Designing a minibinder against 14 kDa phosphohistidine phosphatase

The target is metazoan 14 kDa phosphohistidine phosphatase: MAAAEGLSRIPDVDIDPDGVFKYVLIRVRPAEGAGPGKDIVRGYSWAEYHADIYDKIAAEIEKQGYNCECLGGGRISHKSKEKKIHVYGYSVGFGRAKHSVSTEKLKSSYPDYKVTWADEGY

The starting design is a 92-residue minibinder: EPDIEEVVRVLAAAARGIDAARVLAAIARARSPLSALYYFIEAMSEAGVPAELRGRELTVRHEGRTYRFEISLDPDYLRRLFSELRARLREQ

Folding the sequences together gives this model.
């Protein structure tokens, strides 16, 4: 199975169904080869720190033959009853994610939602 | 390369000034020396010490002064840094 085909099995987005929680934007590339990879969104209420998300997710993905890079973080407000997602803030360690990229991913995963973003907040 | 003794001295003093135990607990979560750096920075910031990493530039505010260090991301360097930092923080 080609590394590019295996990459498609890694979900573009995995976030908790409701709440305000920390998130990271992660670039995933095949460990070998020159493929462009892809960016994925991960956000969870169980995370006290952005590093909690990145350290865990990167370890899991790297075991599958990929390299990960954290492109920054922030927070997600997910209101499933209203079908709204808002992406904002930053990580003091990893920096601010490019929220426009995260928003594109979220819109694709939640096509009936209103997905917005802002650089402000923490 | 930054003087590891100076870096550790400043970071330990800053962490001890707020909550050394909380900082130690955060670092203990790390699966790698690099993640220990990210845990340290975020734990310090959330505990009230302004700290941030931009690329390899670590900024920490302590006692009204801003310290700027160019931190190596080499695993061996970070392993030594955090080994010495943990030892300093446990000295009370």

All structures here are modeled, and every statement about binding is a prediction drawn from them, not a measurement.

Swapped into the starting design, which is the first template, A43I is predicted to leave binding about the same. On binder helix 3, both alanine and isoleucine lie against target Y49. Binder A26 and R29 lose touch with that ring and R29 loses its salt bridge to target E48, while binder R31 gains one to target D55. These shifts may cancel out, and A43 stays.

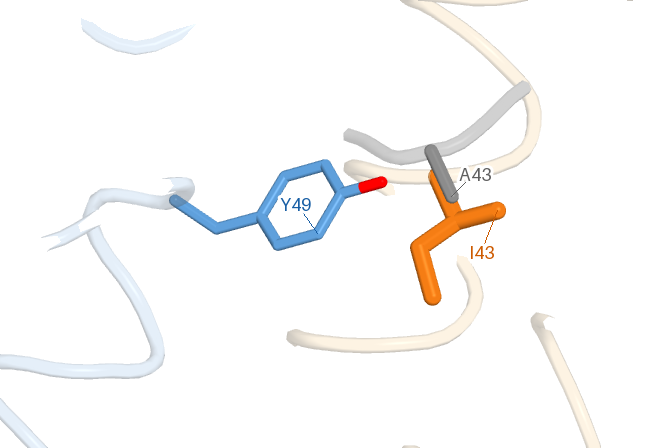
Binder A43I beside target Y49, with the old side chain in gray, the new one in orange and the target in blue. These views use one predicted model apiece and draw its polar contacts as dashes; some don't hold up in repeat predictions, and the text doesn't count them.

The R22K variant is a keeper, predicted to bind the target better. On binder helix 2, arginine forms a salt bridge with target E48, whereas lysine keeps the positive charge but only grazes E48 in this model. The contacts do not explain the gain. R22K joins the template.

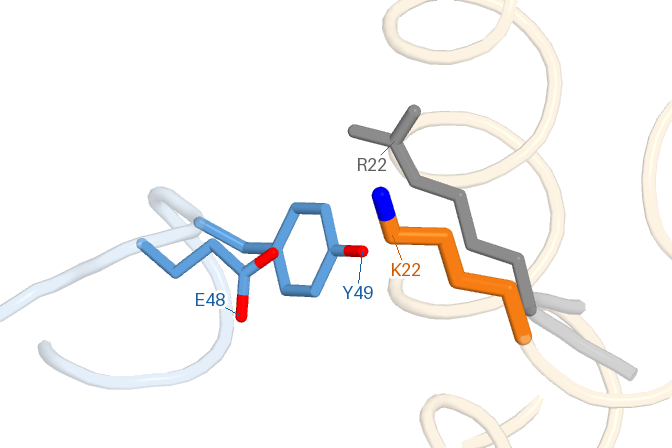
Binder R22K with target E48 and Y49.

Carrying Y39F/L53H, the modeled complex appears far less stable than the template. On binder helix 3, F39 still rests on target Y49, A51 and D52 and adds D55, but it lacks the hydroxyl that hydrogen-bonds to D52. On binder strand 1, H53 loses the backbone-to-backbone hydrogen bond that L53 makes with target V92. Either loss could be responsible, and neither swap is kept.

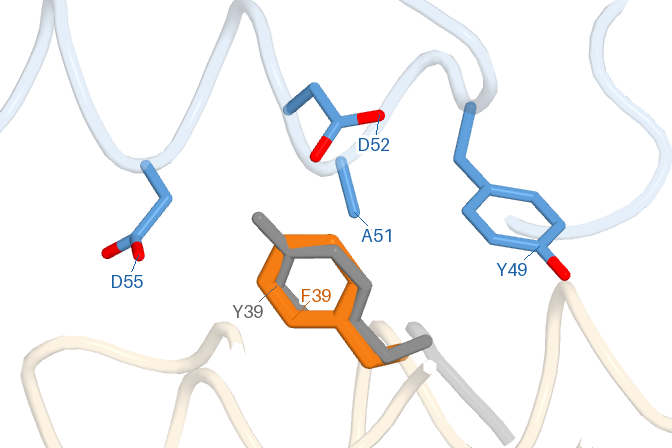
Binder Y39F with target Y49, A51, D52 and D55.

With R31Y, predicted affinity for the target decreases. R31, in a binder loop, lies against target D55 and A59 and hydrogen-bonds to D55 through its backbone. Tyrosine retains only the packing against D55. A rigid ring may fit poorly beside this acidic residue, and the swap is dropped.

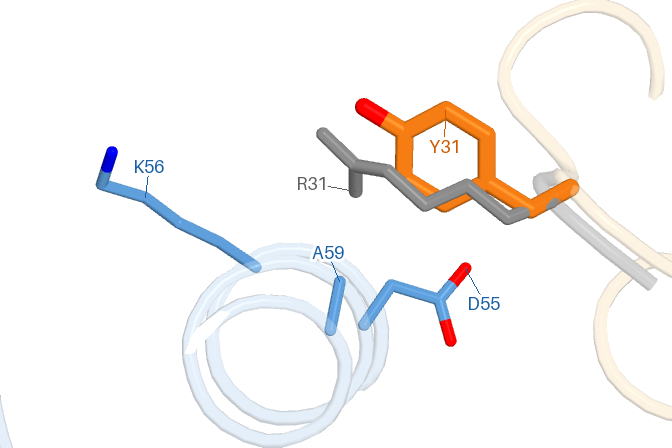
Binder R31Y with target D55, K56 and A59.

Introduced into the template, Y38V/E46D makes little difference to computed binding. On binder helix 3, valine keeps the contacts of Y38 with target G93 and F94 and adds target A51. Farther along the helix, the shorter D46 loses the salt bridge to target K22, as does binder E42, which gains a hydrogen bond to the backbone of target A51. Gains may offset losses, and the template is unchanged.

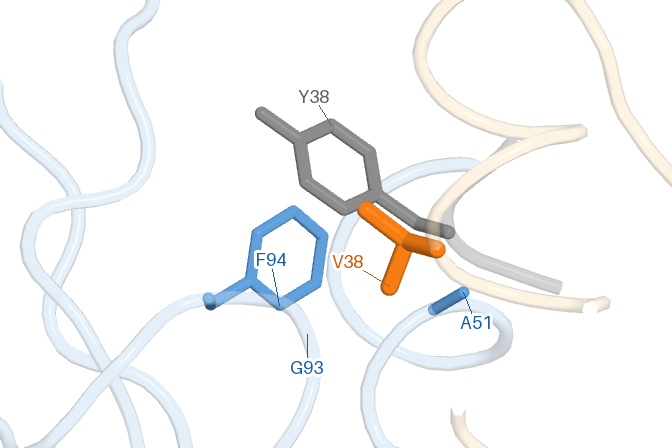
Binder Y38V with target A51, G93 and F94.

The Y39R/A43R variant is one to drop, with far worse predicted binding. In the template, both helix 3 residues sit against target Y49, and binder Y39 also hydrogen-bonds to target D52. The variant yields no reliable bound structure, so its contacts are unknown. Two long, charged side chains may be hard to accommodate against the target's ring.

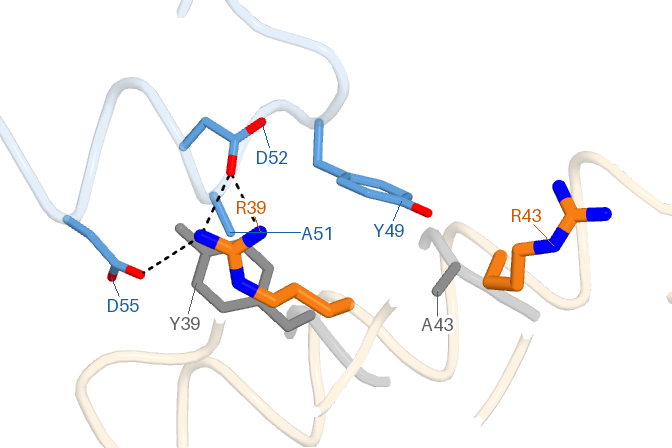
Binder Y39R/A43R with target Y49, A51, D52 and D55.

With R29H/R31W, the complex is predicted to be much less stable than the template, and the binder cannot be placed with confidence. R29 on binder helix 2 normally forms salt bridges with target E48 and D52, while loop residue R31 meets target D55. Removing two positive charges from this acidic face is a plausible cause, though the bulk of tryptophan may also matter.

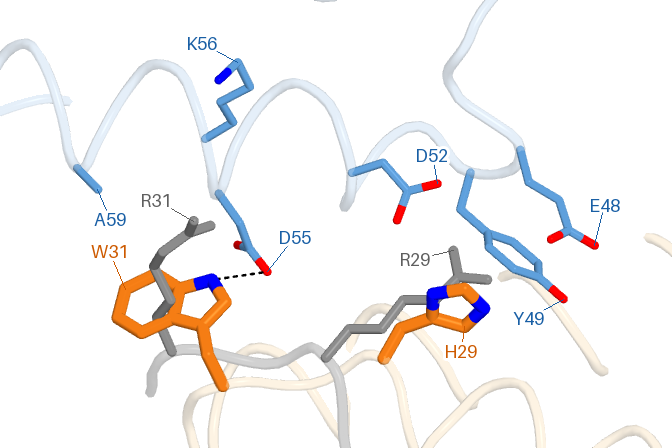
Binder R29H/R31W with target E48, Y49, D52, D55, K56 and A59.

In the event of A30R, affinity is expected to fall sharply. A30 in the binder loop only brushes target D55, and the arginine version has no dependable placement on the target. A positive charge looks attractive near D55, but the result suggests that the loop has little room for a long side chain here.

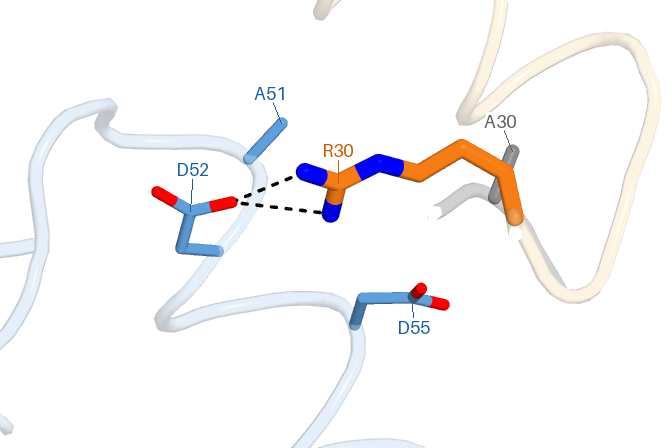
Binder A30R with target A51, D52 and D55.

Swapped into the template, S35H severely impairs predicted binding. Serine on binder helix 3 hydrogen-bonds to target D55. Histidine does so too and adds packing against target Y54 and D55. Binder Y39 gains a hydrogen bond to D55, while the backbone of binder R31 loses its own. The contacts alone do not explain so large a drop, although the ring may crowd a spot that suits serine.

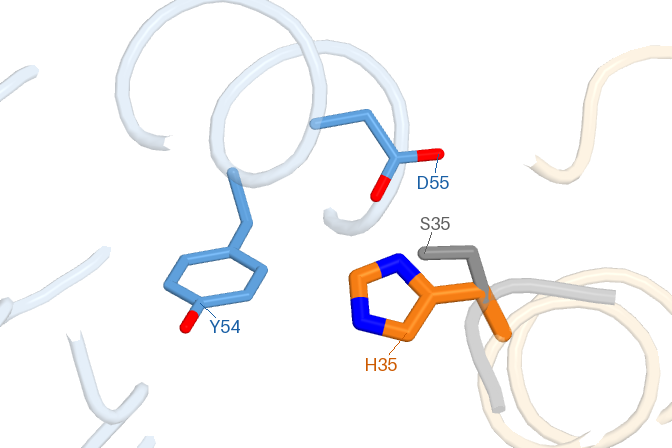
Binder S35H with target Y54 and D55.

The I41W/E42N variant is discarded, as it is predicted to bind far worse. On binder helix 3, I41 touches target V92, while E42 forms a salt bridge with target K22, hydrogen-bonds to the side chain and backbone of target H50, and lies against target Y49 and V92. No trustworthy complex emerges for the variant. The shorter, neutral asparagine probably cannot sustain that network, and tryptophan may add a clash.

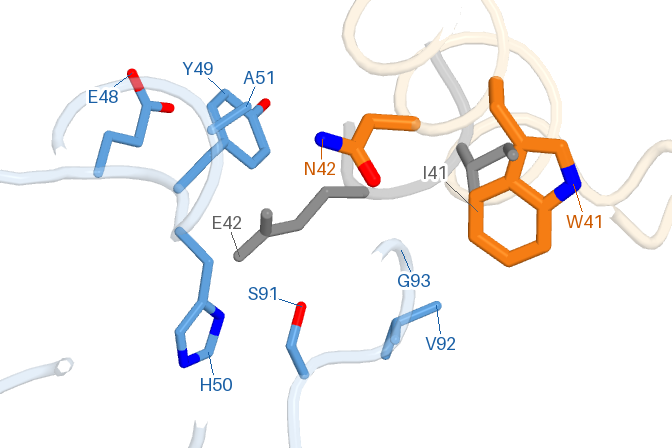
Binder I41W/E42N with target E48, Y49, H50, A51, S91, V92 and G93.

Carrying E42R/L53M, the complex again appears far less stable than the template in the prediction, and its geometry is uncertain. Arginine reverses the charge that binder helix 3 presents to target K22 and H50, which plausibly turns attraction into repulsion. The methionine replaces the strand residue that pairs with target V92, and its share of the loss cannot be separated.

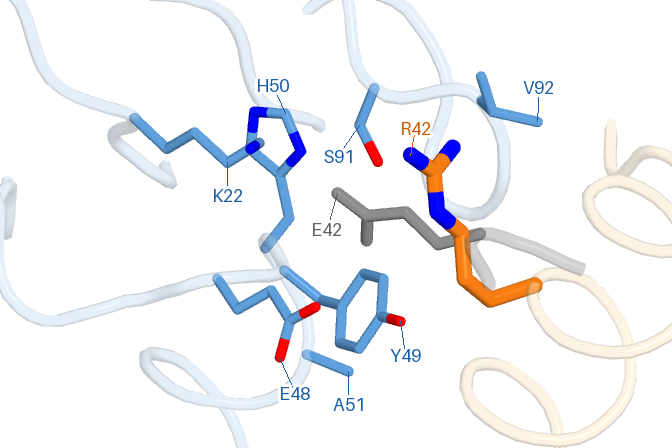
Binder E42R with target K22, E48, Y49, H50, A51, S91 and V92.

With R31N/A51M, predicted affinity for the target increases. In the binder loop, N31 stays against target D55 but gives up the backbone hydrogen bond and the contact with target A59. On binder strand 1, M51 only skims target V92, as alanine did. The contacts do not explain the gain, and neither swap can take the credit alone. R31Y lost the same contacts and fared worse, so they seem a poor guide at this position. Both swaps join R22K in the template.

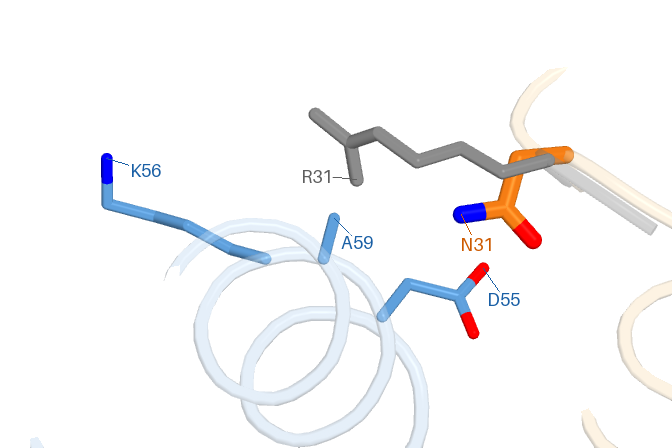
Binder R31N with target D55, K56 and A59.

Placed in this new template, E42D/S45E greatly weakens computed binding. On binder helix 3, D42 keeps its contact with target Y49 and its hydrogen bond to the H50 backbone, but no longer reaches target K22, V92 or the H50 side chain. Binder E45 touches target V92 as serine did, binder E52 loses that contact, and binder E46 ends up near the like-charged target E48. Reach probably matters as well as charge at position 42, though the extra acid at 45 may contribute.

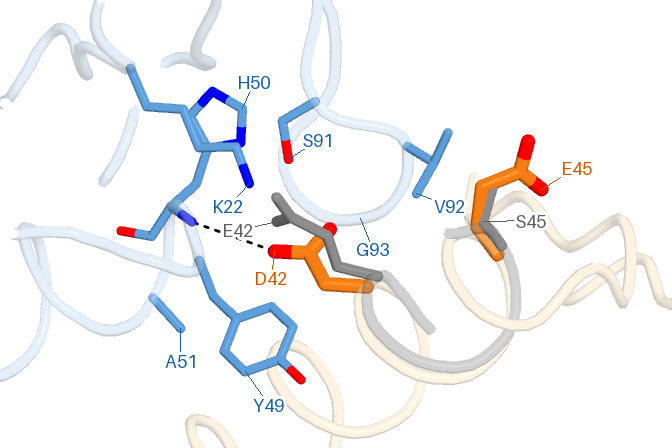
Binder E42D/S45E with target K22, Y49, H50, A51, S91, V92 and G93.

The N31A/S45R variant is a drop, with much poorer predicted binding and no convincing bound arrangement. Alanine trims the binder loop residue that rests on target D55, and arginine replaces a small helix 3 residue beside target V92. Both variants that enlarge S45 fare badly, which hints at limited space, but each carries a second swap.

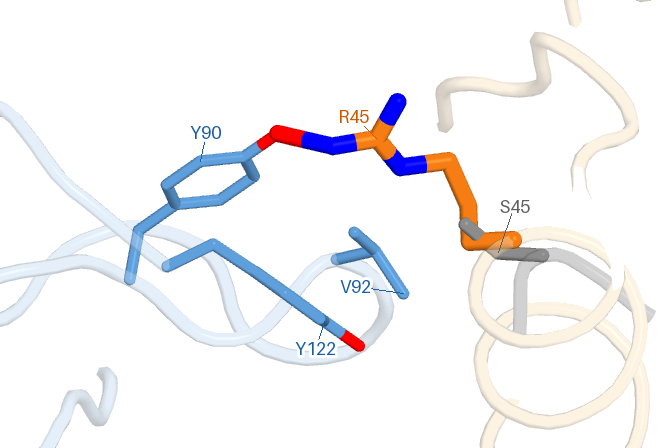
Binder S45R with target Y90, V92 and Y122.

Bearing N31Y/L53R, the modeled complex looks far less stable than the template. Binder Y31 lies against target D55 and gains a backbone hydrogen bond to it. On binder strand 1, R53 bonds to the backbone of target G93 instead of pairing with V92, and binder E52 also leaves V92. A disturbed strand pairing would fit the earlier variant containing L53H, although tyrosine at 31 was already unfavorable by itself compared with arginine.

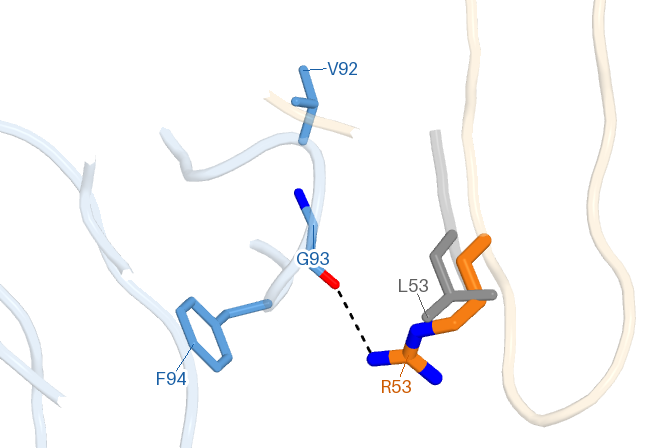
Binder L53R with target V92, G93 and F94.

In the event of Y38W/A43V, affinity is expected to stay about the same. On binder helix 3, W38 keeps target F94 but loses G93, and V43 meets target Y49 as alanine did. Binder N31 gains hydrogen bonds to target D55, while binder Y39 loses its bond to the backbone of target D52 and binder I41 leaves target V92. Binder K22 also loses a salt bridge to target E48 that is present in the current template's model. The changes may balance, and neither swap is carried forward.

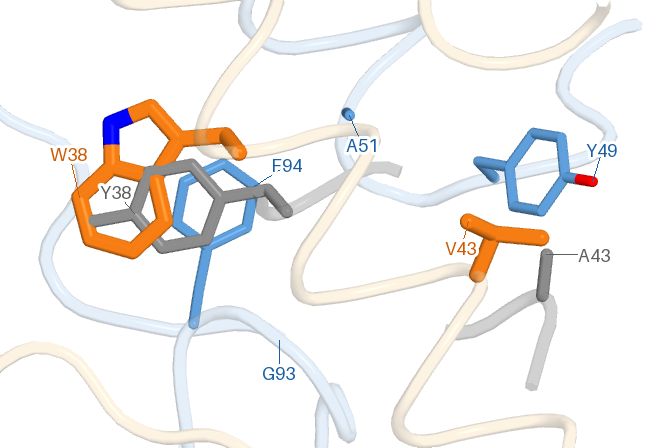
Binder Y38W/A43V with target Y49, A51, G93 and F94.

The best design carries R22K/R31N/A51M and is predicted to bind far better than the start: EPDIEEVVRVLAAAARGIDAAKVLAAIARANSPLSALYYFIEAMSEAGVPMELRGRELTVRHEGRTYRFEISLDPDYLRRLFSELRARLREQ

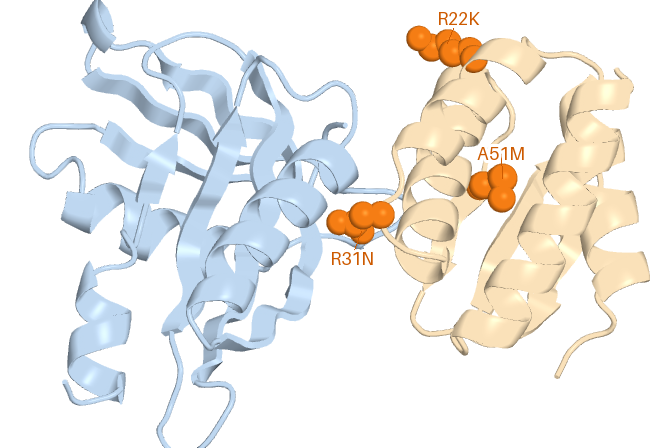
The whole final complex, with the target in pale blue, the binder in pale orange and the side chains changed by R22K/R31N/A51M as orange spheres.

The predictions favor an interface built on binder helix 3, with a glutamate at 42 that reaches target K22 and H50, a tyrosine at 39 that lies on target Y49 and hydrogen-bonds to D52, and a small serine at 35 facing target D55. On one side, binder K22 and R29 offer positive charge to target E48, with R29 also reaching D52. On the other, binder I41, S45 and E52 surround target V92 while binder L53 pairs with its backbone. The evidence for 29, 39, 41, 42, 45 and 53 comes from double swaps, so their individual roles are inferred.

The models also prefer lysine to arginine at binder position 22, and N31 together with M51, for reasons the contacts leave open. Binder positions 38 and 43 accept the other hydrophobic side chains tried, and 46 accepts aspartate alongside Y38V, all without gain. The predictions argue against bulky residues at 30 and 35, aromatic rings at 31, arginines at 39 and 43 together, and changes that shorten E42, remove its negative charge or disturb the pairing with target V92.